The starting design is an antibody Fv set against a molluscan Late endosomal/lysosomal adaptor and MAPK and MTOR activator 5. Every structure and binding outcome here comes from computation, with no experiment behind it.

Target sequence: MEKSLEKHLEETFKIPGVSGIICTDEQGLCLASKGVSNSNCSGSIASVAQQAEHLRKTSNSPSIYIESENGNLLIGRRENITMAIFKSD

Starting design: VH: QVQLQQSGPRLVRPSQTLSLTCAISGDSISGAFTAWSWIRQSPSRGLEWLGRTFLSSKSYNDYAVSVKSRITVNPDTSRNQFTLQLNSVTPEDTALYYCAREVFIIFNFVIDYWGQGTLVTVSS VL: QSALTQPASVSGSPGQSITISCTGTSSNIGGFGFVSWYQQHPDKAPKVLLYDDSKRPSGVSSRFSGSKSGNTASLTISGLQAEDQADYHCSSQGSNNTFVFGGGTKLTVL

This is the structural model for those sequences.
């Protein structure tokens, strides 16, 4: 069986402390999510990733780490997919 | 610079427990997106990932199916090190053992630092 | 016997390009799977060359490139040099966040 995006999110969600995952296309449309009650921030996640690429003009898309008092957020791109991983601890 | 320094006996008798230690310098064992693992290498099986400990707010472990019933990977935050215990060894467990750091980079784990390796022989 | 299949050996001359294949299944490399490559010189620990199929860590030469199609990933080394003579291992995630490795490829630079 081919490994799907949904199955990948299921496995990533098992990583300790991961509380949410959102995966979007280039335009910020939610392709899949897990552990989030509202994916309205999909557009913002995609926009942040796009702006980060404009700041760093390399072949590797940059990783973005956002630290806050409510948890941490890791954002990255590969090809036409943006993934955001929310970590509560 | 992250460095992983291994120690432990190089000869173990069949049915006993193989125990190895990996000391970490240049990083803390407690990291949000890091895990600490053991890999072994033999001519017949090549590289074989054995398992990891993932230390966050609490400790989690993942183990390869082939050794799951016999393996324990233990973190020691006070000494900044982690250990491998492999119970009930046989000559088939003879291999070059590596400890390693794994980092989660958005889409999967990547092994970015390896210890120097310890050749462990299991024989009577 | 390895979960991922690599050729046992590959050879090339200095300045040439070579490609090492790594073939798995739809449950590891295919579908939504990600491949890493490791270089191992004799009597040394492996060192990561590529991750996420094609990304290079800092300090890795642009002569190393990666690609993936279907269930097969490829490592390409251009401008082959004597120091590239080593073993090369591919890896992918297995089920339940485990790791699987290929059997390894010995590259000989003639």
């Amino acid at each position: 069986m081919e490994k799907s995006l949904e199955k990948h999110l299921e496995e990533t969600f098992k990583i300790p402390g991961v509380s949410g995952i959102i995966c979007t296309d280039e335009q910020g449309l939610c392709l899949a999510s897990k552990g989030v009650s509202n994916s309205n921030c999909s557009g913002s996640i995609a926009s942040v990733a796009q702006q980060a690429e404009h700041l760093r003009k390399t072949s590797n898309s940059p990783s973005i780490y956002i630290e806050s008092e409510n948890g941490n957020l890791l954002i990255g791109r590969r090809e036409n997919i943006t993934m955001a991983i929310f970590k509560s601890d | 610079q992250v460095q992983l320094q291994q120690s432990g006996p190089r000869l173990v008798r069949p049915s006993q427990t193989l125990s190895l230690t990996c000391a970490i310098s240049g990083d803390s064992i407690s990291g949000a997106f890091t895990a600490w693992s053991w890999i072994r290498q033999s001519p017949s099986r090549g590289l074989e990932w054995l398992g990891r400990t993932f230390l966050s707010s609490k400790s989690y472990n993942d183990y390869a199916v082939s050794v799951k019933s016999r393996i324990t990977v233990n973190p020691d935050t006070s000494r900044n090190q982690f250990t491998l215990q492999l119970n009930s060894v046989t000559p088939e467990d003879t291999a070059l053992y590596y400890c390693a750091r794994e980092v989660f980079i958005i889409f999967n784990f990547v092994i970015d630092y390896w210890g120097q390796g310890t050749l462990v022989t299991v024989s009577s | 016997q390895s979960a991922l299949t690599q050729p046992a050996s590959v050879s090339g001359s200095p300045g040439q390009s070579i490609t090492i294949s790594c073939t798995g299944t739809s449950s590891n490399i295919g579908g939504f799977g990600f491949v890493s490559w490791y270089q191992q010189h004799p009597d040394k620990a492996p060192k990561v060359l590529l991750y996420d199929d094609s990304k290079r860590p800092s300090g890795v030469s642009s002569r190393f490139s990666g690609s993936k199609s279907g269930n097969t990933a490829s490592l390409t080394i251009s401008g082959l040099q004597a120091e590239d003579q080593a073993d090369y291992h591919c890896s992918s995630q297995g089920s339940n966040n485990t790791f699987v490795f290929g059997g390894g490829t010995k590259l000989t630079v003639l």

Numbering is sequential along each chain. HC and LC mark the antibody's heavy and light chains, and unmarked residues belong to the target.

CDR-H3 lays HC Phe104, HC Ile106 and HC Phe107 across the target's strands, around Leu74, Gly76, Met83 and Ile85. HC Phe33 rests on Leu74 and Lys87, while CDR-H2 reaches Pro16 and Asp89. The light chain meets Arg78 and the helix bearing His8 and Glu11. Each new design is made from, and compared with, the best so far: the incumbent.

What happens with HC F33P, HC F109Y, LC S27G and LC S95T together?

Predicted affinity falls sharply, and the starting design stays. HC Phe33 had covered Leu74 and Lys87, HC Phe109 had met Ile15, and both serines had only grazed the target. Proline may remove useful packing or bend the loop, but the variant cannot be placed reliably, so its contacts offer no explanation.

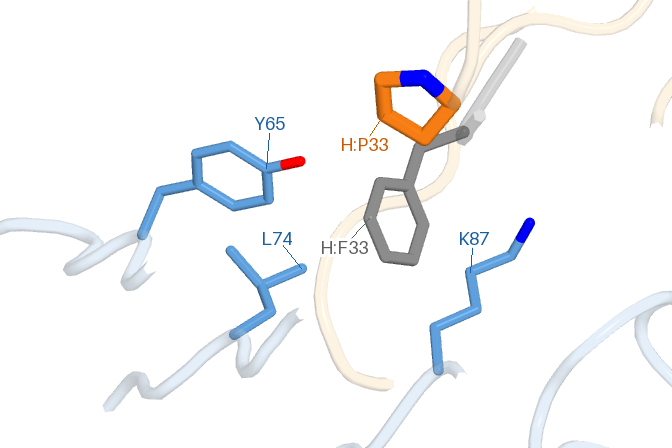
HC F33P is overlaid on the earlier pose near Tyr65, Leu74 and Lys87, with the old side chain gray, the new one orange and target residues blue. The close-ups each come from a single predicted structure, whose polar contacts are dashed; the description keeps to bonds found in a majority of the models.

How do HC S56R and HC F107W fare?

This design is less likely to bind, by the model. The tryptophan keeps the old ring's contacts and adds Ile81 and Thr82. HC Arg56 turns a hydrogen bond with Asp89 into a salt bridge, but sits near the positive Lys87, and HC Ser57 loses its backbone bond to Asp89. Repulsion and crowding may outweigh the gains.

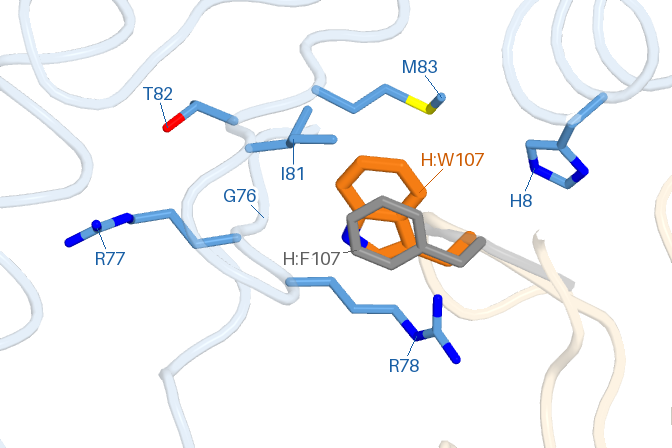
HC F107W is shown with His8, Arg78, Ile81, Thr82 and Met83.

What if HC F107W comes with HC S57K instead?

Predicted affinity is about unchanged, and neither swap is kept. HC Lys57 gives up the serine's hydrogen bonds to Asp89, while the tryptophan lies against His8, Arg78, Ile81 and Met83. The larger ring seems tolerable, though opposing effects could be cancelling.

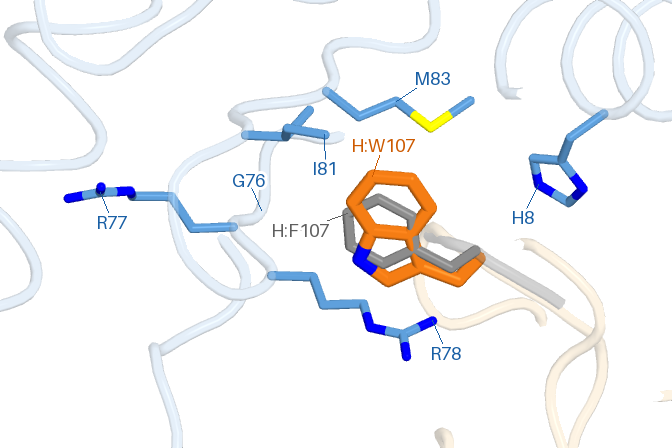
HC F107W appears beside His8, Gly76, Arg78, Ile81 and Met83.

What comes of LC G31R and LC N97F?

Predicted affinity rises, making this the incumbent. Where glycine offered no side chain, LC Arg31 reaches Met1 and Ile81 and forms a salt bridge with Glu79. LC Phe97 trades a hydrogen bond to the Glu11 backbone for packing along His8, Glu11 and Thr12. Either the charge pair or the broader cover of the helix could be responsible.

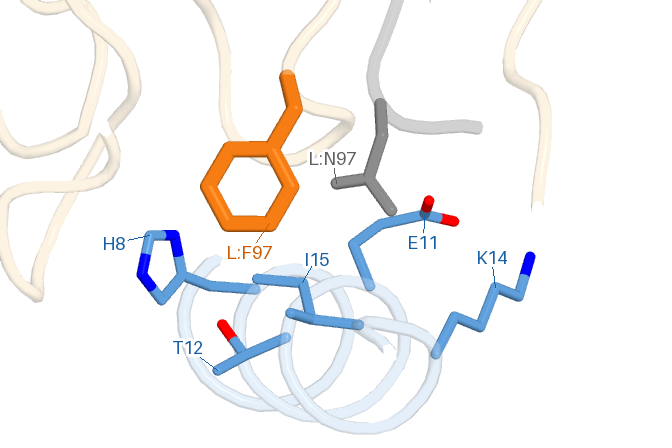
LC N97F is drawn with His8, Glu11, Thr12, Lys14 and Ile15.

Where do LC F32Q and LC N96K lead?

Predicted affinity decreases. LC Phe32 had nestled among Ser4, Leu5, His8 and Ile81, whereas glutamine finds no lasting partner. LC Lys96 only brushes Glu11, despite their opposite charges. The partly greasy patch around Leu5 probably suits a ring better than an amide.

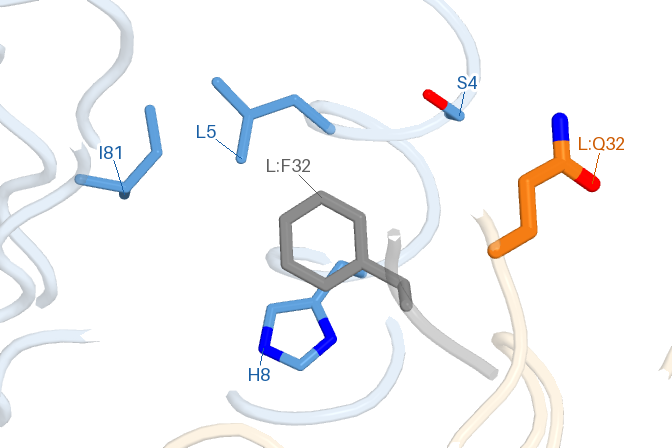
LC F32Q is shown near Ser4, Leu5, His8 and Ile81.

What do HC F33D and LC F97R do?

By the model, the design is far less likely to bind. HC Asp33 pairs with Lys87 but abandons Tyr65 and Leu74. LC Arg97 hydrogen-bonds to Thr12 but lets go of His8. The new polar links apparently cannot repay the lost aromatic packing, perhaps because charged groups must shed water to make them.

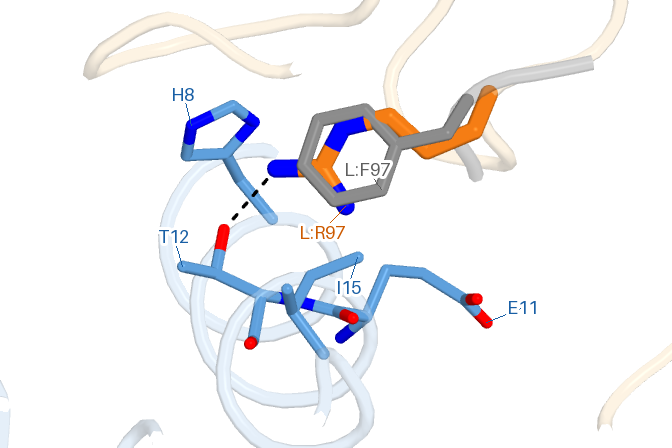
LC F97R appears with His8, Glu11, Thr12 and Ile15.

How about HC F107S with LC S95W?

Predicted affinity falls steeply. HC Phe107 had spanned Gly76, Arg77, Arg78, Ile81 and Met83, a surface too broad for serine, and LC Ser95 had sat against Lys7 and His8, where tryptophan may not fit. No trustworthy pose emerges, so both ideas are conjecture.

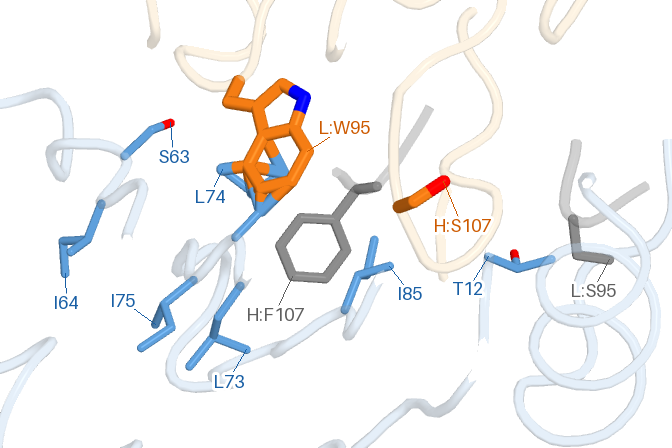
HC F107S and LC S95W are drawn with Thr12, Ser63, Leu74 and Ile85.

What follows from LC F34P and LC F97N?

The model finds this design less likely to bind. Proline still touches Arg78, and the restored asparagine regains its bond to the Glu11 backbone while leaving His8 and Thr12. HC Phe107 also loses its backbone bond to His8. This fits a useful role for LC Phe97, although the proline may share the blame.

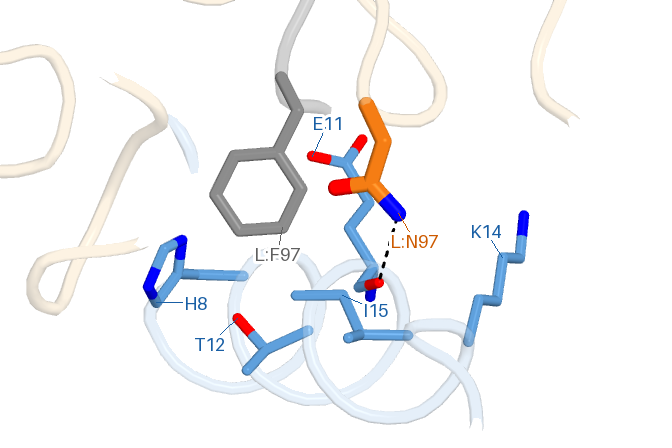
LC F97N is shown beside His8, Glu11, Thr12, Lys14 and Ile15.

What is the effect of HC F109D and LC D52G?

Predicted affinity decreases. Aspartate loses the hydrophobic contact that HC Phe109 made with Ile15, and glycine removes the salt bridge from LC Asp52 to Arg78. The antibody also settles in a different pose, which suggests that one or both contacts help to orient it.

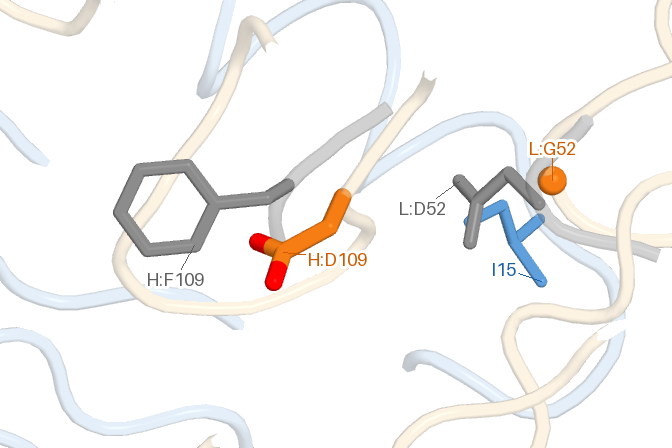
LC D52G and HC F109D appear with Ile15, the old binder superimposed on the new pose.

How does the design respond to HC F107L and LC R31Q?

There is a large fall in predicted affinity. Leucine keeps only Met83 among the ring's partners, and glutamine loses Met1, Ile81 and the Glu79 salt bridge. Hydrophobic character alone may be insufficient at HC position 107, though the two losses cannot be separated.

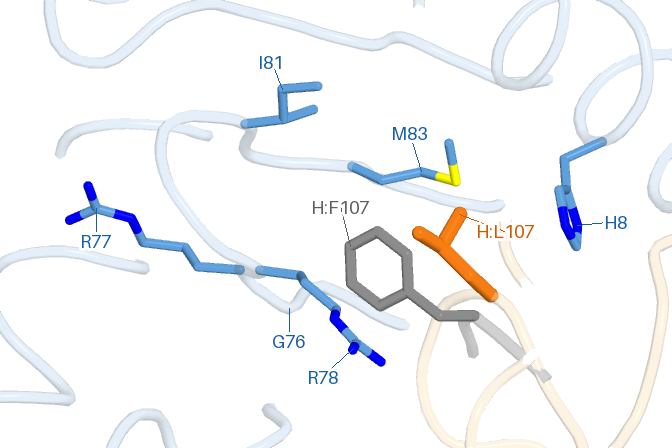
HC F107L is drawn among His8, Gly76, Arg77, Arg78, Ile81 and Met83.

What about HC S59W, HC I105L, HC I106V and LC I29M?

Predicted affinity increases, and all four swaps pass into the incumbent. HC Val106 stays on Leu74, Ile75 and Gly76, exchanging Ser63 and Tyr65 for Ile85. HC Ile105 had hardly met Tyr65, but the leucine's backbone now hydrogen-bonds to Arg78, as does HC Asn108. The other two positions make no stable contact before or after, so a reseated CDR-H3 is a plausible cause.

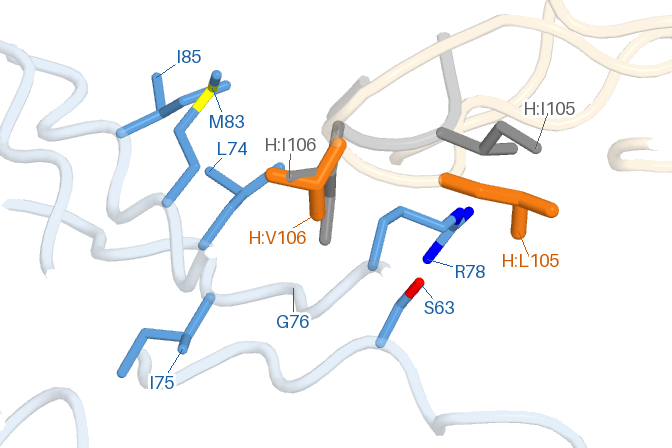
HC I106V and HC I105L are shown with Leu74, Ile75, Gly76, Arg78 and Ile85.

What do LC G33N and LC N96Y bring?

The design is more likely to bind, by the model, and becomes the incumbent. LC Tyr96 retains the backbone bond to Glu11 and adds packing against Glu11 and Lys14, whose side-chain carbons can support a ring. LC position 33 has no steady partner either way, making the tyrosine the likelier contributor.

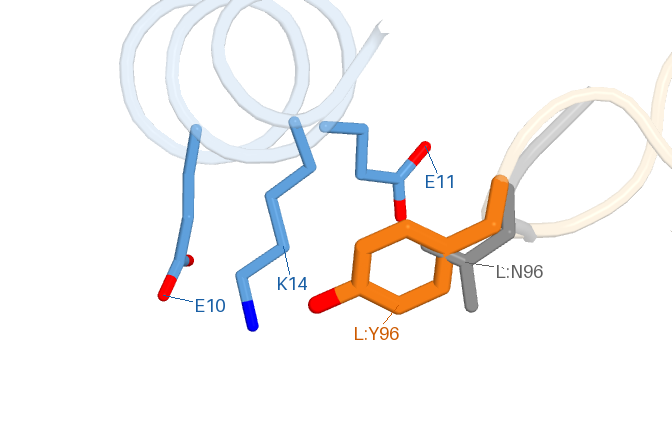
LC N96Y appears beside Glu10, Glu11 and Lys14.

How do HC F33L and HC F104M compare with the incumbent?

Predicted affinity falls. HC Phe104 had bridged Ile15, Leu74 and Ile85, but methionine holds only Ile85. HC Leu33 keeps Tyr65 and shifts from Leu74 to Lys87. Both swaps thus leave Leu74, which broad rings seem to cover better.

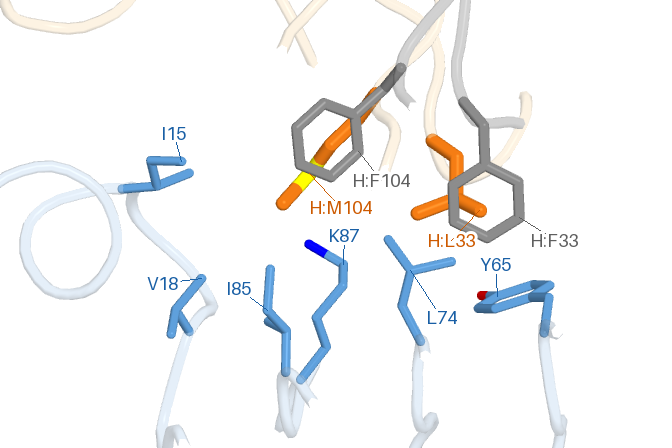
HC F104M and HC F33L are drawn with Ile15, Tyr65, Leu74, Ile85 and Lys87.

What results from HC S56Y and LC R31E?

Predicted affinity decreases greatly. Tyrosine leans on Lys87 without the serine's hydrogen bonds to Lys87 and Asp89. In the incumbent, LC Arg31 pairs with Glu2, bonds to Asn80 and rests on Ile81. Glutamate merely skims this area, plausibly because the nearby acids repel it.

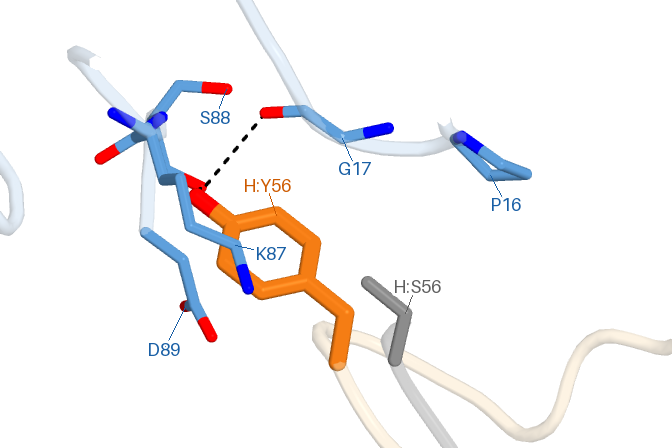
HC S56Y is shown near Pro16, Lys87 and Asp89.

And what of HC S56Q with LC K55H?

Predicted affinity holds roughly level, so the incumbent stays. Glutamine keeps the bond to Lys87 but loses Asp89. Histidine remains on Asn60, adds Ser59 and takes a positive charge away from Arg78's vicinity. A small loss and a small gain may offset each other.

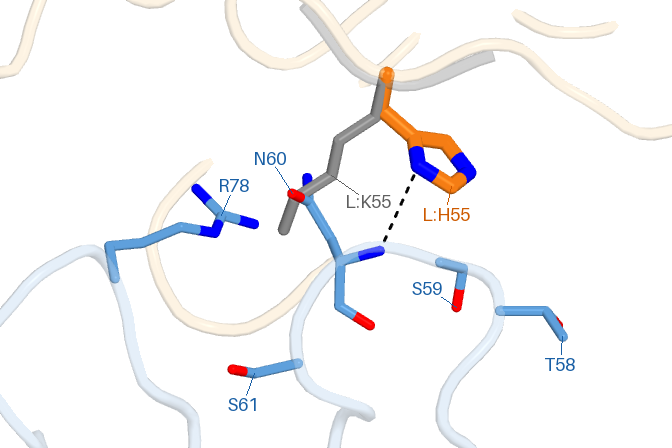
LC K55H appears with Ser59, Asn60 and Arg78.

What changes with HC F104L and LC Y96G?

The model makes binding much less likely. Leucine retains Ile15 but no longer reaches Leu74 or Ile85, and glycine gives up the tyrosine's packing on Glu11 and Lys14. Thinning the contact on both strands and helix probably accounts for the drop.

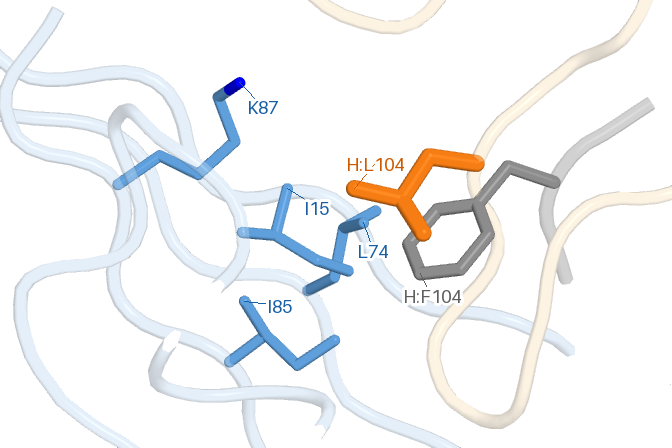
HC F104L is drawn beside Ile15, Leu74, Ile85 and Lys87.

How do HC F104I and HC L105I turn out?

Predicted affinity falls a long way. Both isoleucines only graze Leu74. The ring's packing and the backbone bond to Arg78 vanish, and HC Phe107 slips off Gly76. Adjacent side chains that branch close to the backbone may distort the loop.

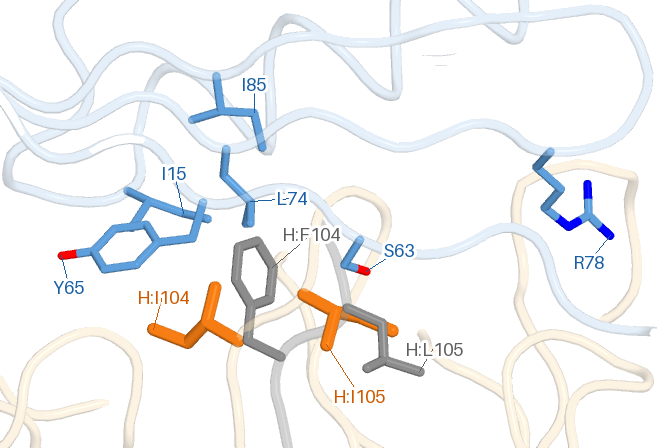
HC F104I and HC L105I are shown with Ile15, Leu74, Arg78 and Ile85.

Which design is best overall?

It carries HC S59W, HC I105L and HC I106V with LC I29M, LC G31R, LC G33N, LC N96Y and LC N97F. Its predicted affinity is far above the starting design's, and its interface is modelled with confidence.

Final design: VH: QVQLQQSGPRLVRPSQTLSLTCAISGDSISGAFTAWSWIRQSPSRGLEWLGRTFLSSKWYNDYAVSVKSRITVNPDTSRNQFTLQLNSVTPEDTALYYCAREVFLVFNFVIDYWGQGTLVTVSS VL: QSALTQPASVSGSPGQSITISCTGTSSNMGRFNFVSWYQQHPDKAPKVLLYDDSKRPSGVSSRFSGSKSGNTASLTISGLQAEDQADYHCSSQGSYFTFVFGGGTKLTVL

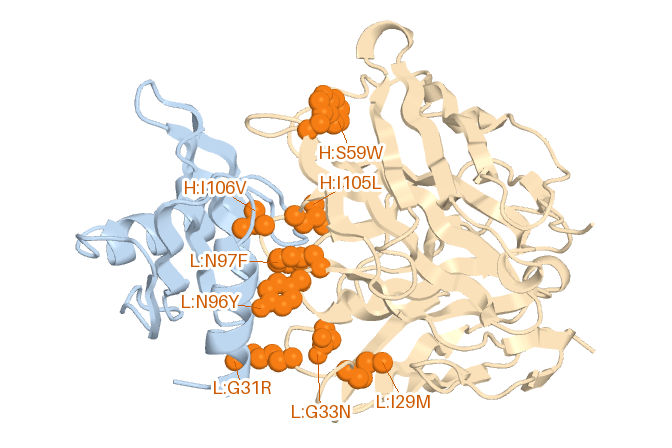
The whole final complex has the target pale blue, the binder pale orange and side chains that differ from the start as orange spheres.

So what does this target want from a binder?

The predictions favor a hydrophobic core over the strands: phenylalanine at HC positions 33 and 104, a compact aliphatic residue at HC 106 and a large aromatic at HC 107. Along the helix they favor rings at LC 32, 96 and 97. Around these sit matched polar groups, with LC Arg31 near the target's acids, HC Ser56 bonding to Lys87 and Asp89, and LC Asp52 and the HC Leu105 backbone holding Arg78.

Because the swaps came in groups, each preference is an inference. Taken together, the predictions argue against replacing these rings with smaller, aliphatic or charged residues, putting arginine or tyrosine at HC 56, or removing the positive charge at LC 31.